Reading a minibinder interface through its mutants

The target is a MobA-like NTP transferase domain-containing protein from Cytophagia, or possibly one domain of it: MNVSIIILAAGASSRMGAPKQLLLIDGKTLIKRICETAMDTTCYPIVTVLGANRNLIRQETERMPITIIDNPQWEKGMSSSIKMGLAGAYMTEKEIEAAIFLTVDMPYVNAELINKMIEKAKSDDNIEVVACKYDNQIGIPVLFKRSLFTDLLELTGDEGAKKVVMKNKDKTALIDFPEGKLDLDTIDEYRNFVSNYNSN

The starting design is a minibinder of 85 residues: DTEEERKDLQNAFIDFAASQMIYLVTAGEEMTEDDAMGRLEELIAHLKKTSPEDQKGVIKKLRELVKDKPDFLGLPDYVEEELKK

All the structures and binding effects described here are computed predictions, not laboratory measurements.

The site has a largely hydrophobic middle, formed by target I69, M84, A87, G88, Y90, M91, F149 and L153. The binder lays its first helix across this surface, presenting L9, A12, F13 and F16, while L43 and H46 on its second helix meet target M91. Polar contacts lie to either side. Binder Q20, Y23, E30 and R39 face the region around target R54, N55 and D70, and binder D1 and D54 form salt bridges with target R146 and K94, respectively. Each mutant is made from, and compared with, the best design so far, called the parent.

The first mutant, F13Y, ranks worse than the parent. Binder F13, on the first helix, rests against target Y90 and M91, and tyrosine keeps the same partners. The contacts therefore do not explain the loss, though the added hydroxyl may be costly to shield from water in these greasy surroundings.

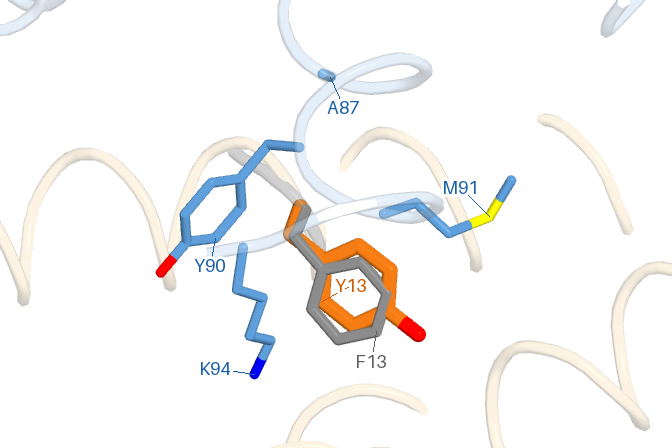
F13Y beside target A87, Y90, M91 and K94, with the old side chain in gray, the new one in orange and target residues in blue. These views use one predicted model apiece and draw its polar contacts as dashes; a bond that most other predictions lack is treated as absent in the text.

L9G is predicted to be very damaging. In the parent, this first-helix leucine nestles against the rings of target Y90 and F149, but the mutant cannot be placed on the target with confidence. Glycine removes the hydrophobic side chain and also tends to loosen a helix, and either effect could contribute.

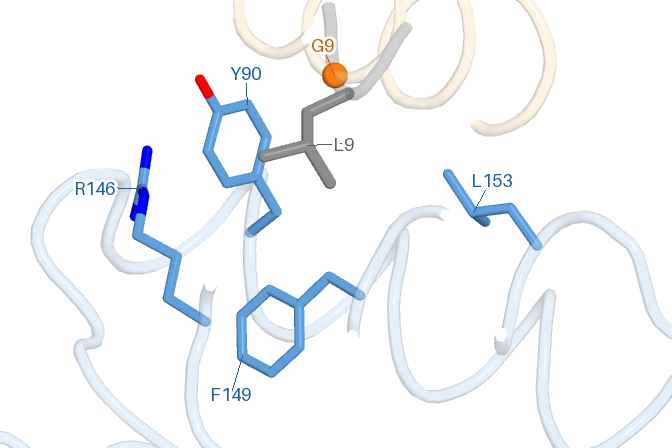
L9G laid onto the parent's pose, with target Y90, R146, F149 and L153.

Further along the same helix, Q20D ranks far worse. Binder Q20 makes a hydrogen bond to the backbone of target D70, whereas the aspartate mutant has no reliable bound arrangement. Aspartate is shorter and lacks glutamine's hydrogen-bond donor. It would also bring a negative charge near the acidic D70, so reach and chemistry may both be at fault.

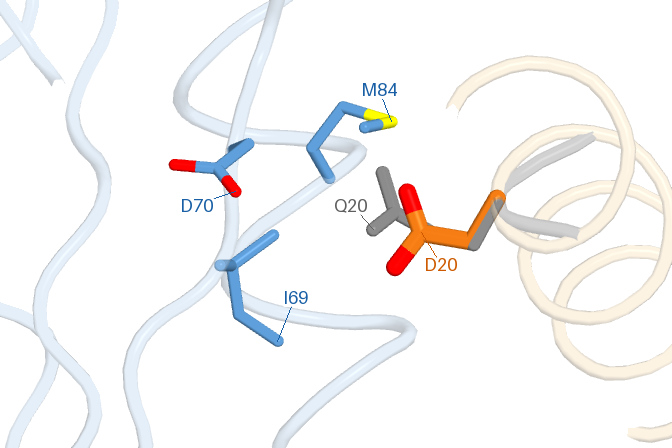
Q20D with target I69, D70 and M84.

The A12V mutant is inferior by the score. Binder A12 sits on the first helix against target L153, and valine touches that same residue without finding another partner. Valine branches close to the backbone and suits a helix less well than alanine, so it plausibly adds a cost with little in return.

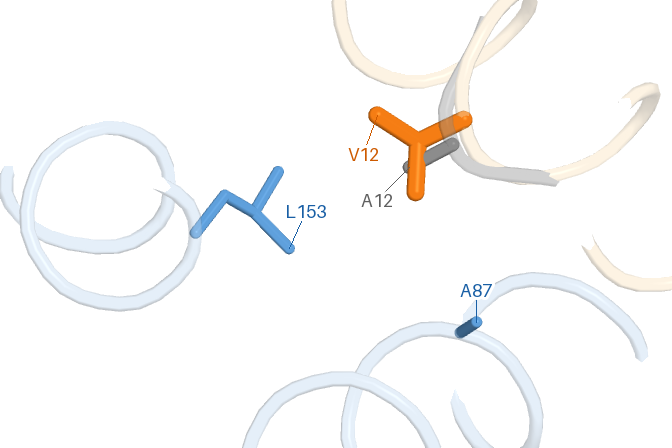
A12V with target A87 and L153.

With L9Y, the design ranks far worse. The leucine's fit against target Y90 and F149 gives way to a complex too uncertain to interpret. Since glycine and tyrosine both fare badly, the likely preference is for a medium-sized hydrophobic side chain that fills the space without a rigid ring or a polar tip.

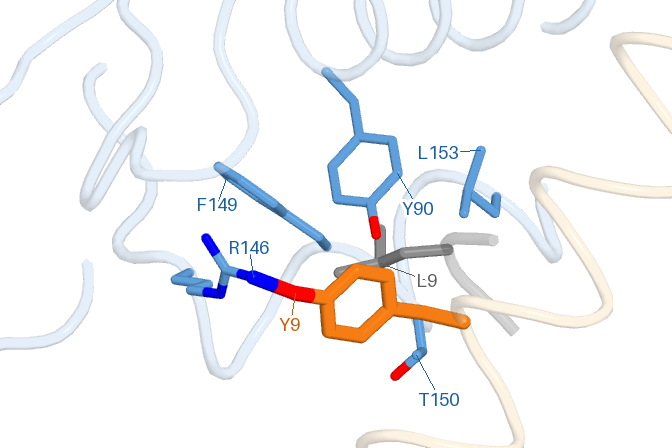
L9Y with target Y90, R146, F149, T150 and L153.

A12W is predicted to be harmful. Tryptophan retains alanine's contact with target L153 and extends to K83, L86 and A87. Elsewhere, however, binder F16 loses touch with target G88, and binder Y23 with target D70. The large ring may shift the helix, gaining local contact at the expense of the fit further along.

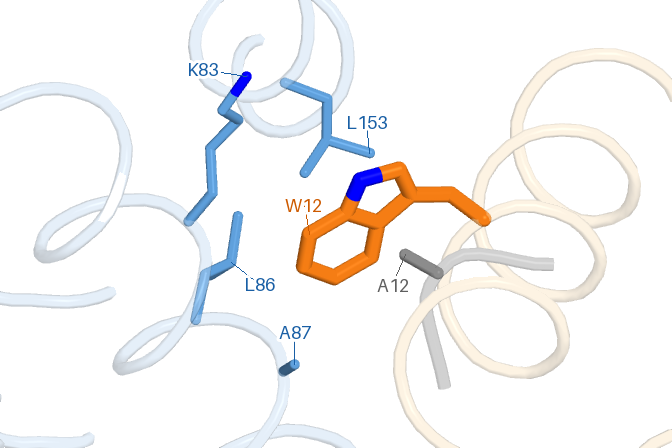
A12W with target K83, L86, A87 and L153.

At the same position, A12I ranks far worse. Where alanine lies against target L153, isoleucine leaves the binder without a dependable placement. Size alone cannot account for this, because the larger tryptophan does less harm. Isoleucine combines valine's branching near the backbone with extra bulk, a shape that may be especially awkward here.

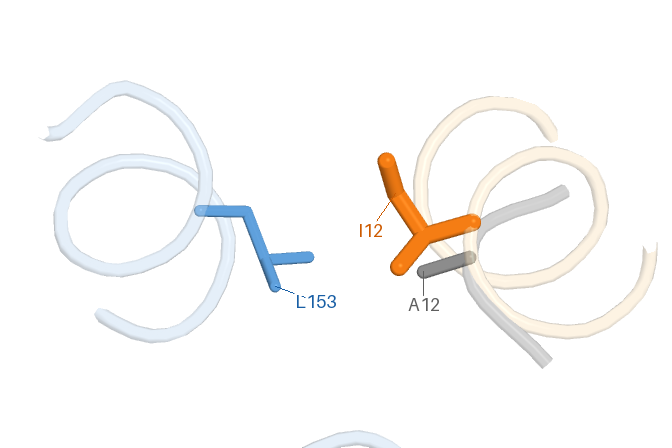
A12I with target L153.

D8S is predicted to be advantageous, and this mutant becomes the parent. Both aspartate and serine at this first-helix position only graze target T150 and L153, so the contacts offer no clear cause. One possibility is that a small, neutral side chain is easier to accommodate than a carboxylate at the edge of a hydrophobic patch.

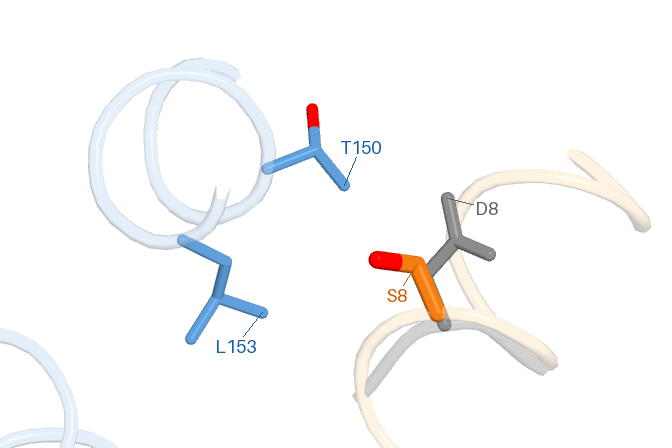
D8S with target T150 and L153.

The replacement F16S leaves the design far inferior by the score. Binder F16 projects from the first helix into the middle of the site, among target I69, M84, A87, G88 and M91. With serine, no convincing complex emerges. A short polar side chain presumably cannot cover the broad nonpolar surface that the ring occupies.

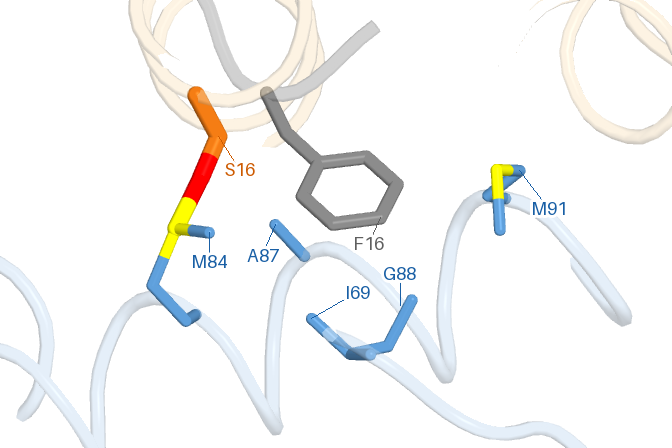
F16S with target I69, M84, A87, G88 and M91.

On the third helix, D54E ranks better and is carried forward alongside D8S. Glutamate preserves the salt bridge to target K94 and adds a hydrogen bond to target Y90, probably because its extra methylene lets the carboxylate reach both. The rest of the interface adjusts too. Binder S8 settles against target T150 and binder Q20 against target M84, while binder E5 and L43 lose their respective contacts with target T150 and M91.

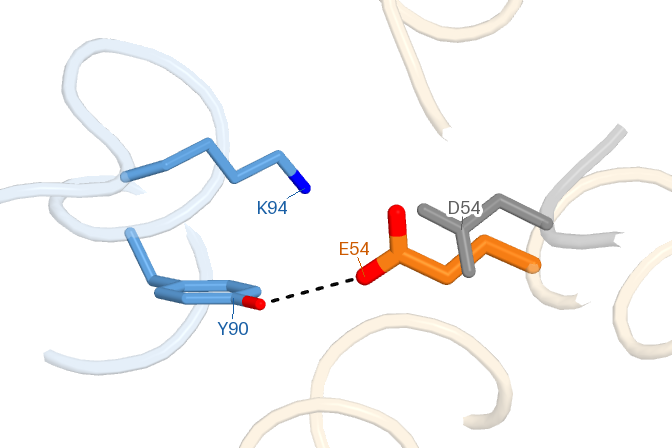
D54E with target Y90 and K94.

E54L, made on this new parent, is predicted to be very harmful. Leucine can form neither the salt bridge to target K94 nor the hydrogen bond to Y90, and it finds no lasting contact in their place. Target T150 also switches back from binder S8 to E5. The three residues seen at position 54 suggest that a negative charge matters here and that extra reach improves its use.

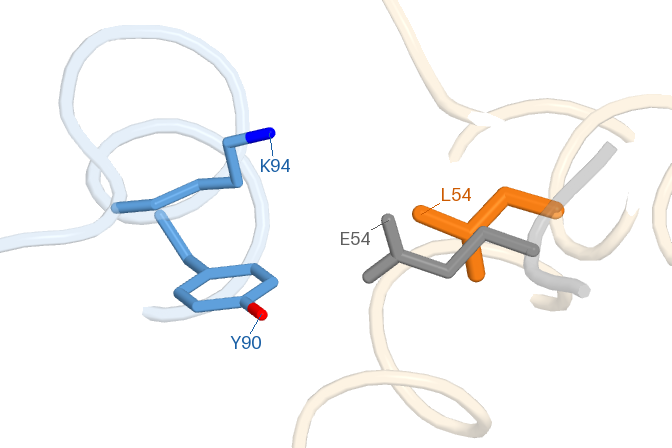
E54L with target Y90 and K94.

Back on the first helix, Y23R ranks far worse. The parent's tyrosine hydrogen-bonds to target R54 and lies against D70 and P72, while arginine keeps only the P72 contact. Binder S8 also loses its close fit to target T150, although binder L43 regains target M91. Arginine might seem a natural partner for the acidic D70, but no such salt bridge appears. The missing ring and a positive charge near target R54 are both plausible penalties.

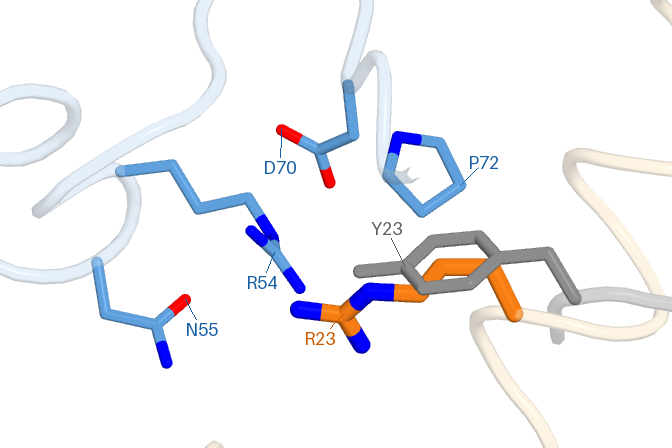
Y23R with target R54, N55, D70 and P72.

The double replacement F16L and H46Y is predicted to be tolerated, ranking about level with the parent, which stays in place. Leucine holds on to target I69, M84 and A87 but gives up the ring's contacts with G88 and M91. On the second helix, tyrosine keeps histidine's contact with target M91 and adds T92. Elsewhere, binder Y23 leans on target R54, binder L43 meets target M91, and binder R39 hydrogen-bonds to the backbone of target I68, while binder S8 and Q20 ease away from target T150 and M84. The replacements could offset each other or each be harmless, since neither is tested alone.

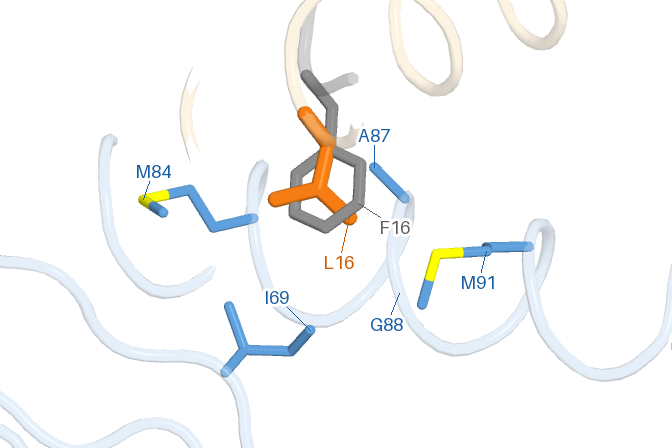
F16L with target I69, M84, A87, G88 and M91.

Q10Y is inferior to the parent by the score. Binder Q10, on the first helix, only brushes target Y90, and tyrosine makes no consistent contact with the target at all. Binder L43 does pick up target M91. These changes do not readily explain the decline, but they show that an aromatic ring placed near another need not pair with it.

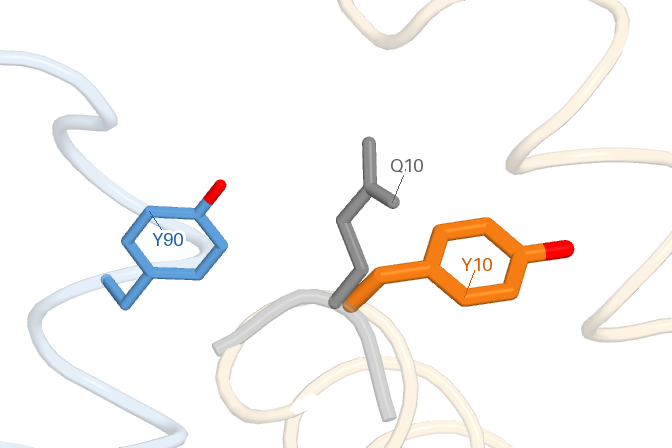
Q10Y with target Y90.

Together, D1M and E4T are predicted to be helpful, and both enter the parent. At the binder's N-terminus, methionine still lies against target R146 but cannot keep aspartate's salt bridge. Binder E5 takes up that role, now touching R146 and pairing with its charge. On the first helix, binder T4 lightly contacts target T150, whereas E4 has no stable partner. Removing two neighboring acids may favor the E5 pairing, though the gain cannot be assigned to either replacement.

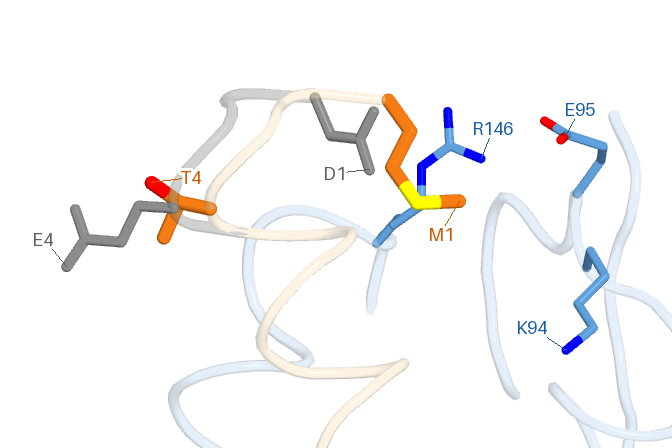
D1M and E4T with target K94, E95 and R146.

T50A ranks better and is kept as well. This binder loop position makes only glancing contact with target K94, whether it holds threonine or alanine. The contacts leave the improvement unexplained, although a subtle change in the loop leading toward binder E54 is conceivable.

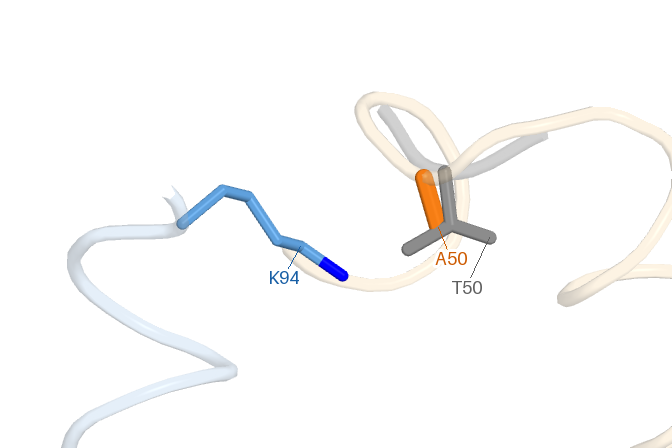
T50A with target K94.

The best design overall carries D1M, E4T, D8S, T50A and D54E. It ranks far better than the start, and its interface is predicted with confidence. Its sequence is: MTETERKSLQNAFIDFAASQMIYLVTAGEEMTEDDAMGRLEELIAHLKKASPEEQKGVIKKLRELVKDKPDFLGLPDYVEEELKK

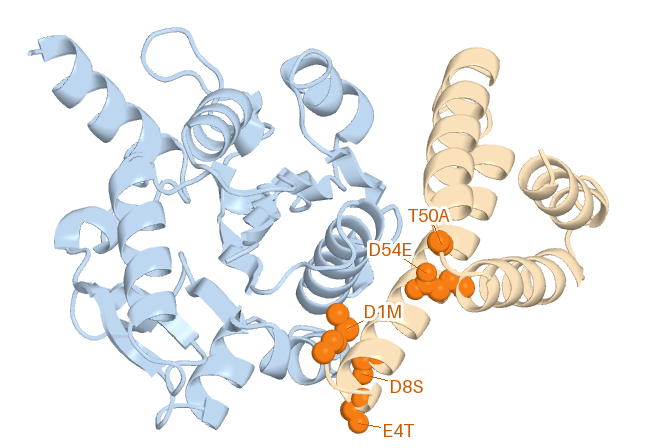
The whole final complex, with the target in pale blue, the binder in pale orange and the side chains that differ from the start as orange spheres.

For this target, the predictions favor a helix whose hydrophobic face is closely matched in shape to the site. That means leucine at binder position 9 against target Y90 and F149, alanine at 12 against target L153, and phenylalanine at 13 against target Y90 and M91. Binder position 16 needs a substantial nonpolar side chain over target I69, M84 and A87. Phenylalanine serves, and leucine is tolerated, at least in the company of H46Y.

Around that core, the favored binder residues are polar and have suitable reach: Q20 for the backbone of target D70, Y23 for target R54, D70 and P72, and E54 for target Y90 and K94. The best design also pairs binder E5, E30 and R39 with target R146, R54 and D70, respectively, though no mutant tests those binder positions directly. At the margins, the predictions prefer binder A50, the combination of M1 and T4, and S8, which hydrogen-bonds to target T150 in the final model.

The replacements to avoid, by these predictions, are glycine or tyrosine at binder position 9, tyrosine at 10 or 13, branched or bulky side chains at 12, and serine at 16. The polar contacts are just as selective, with aspartate at 20, arginine at 23 and leucine at 54 all expected to be very damaging.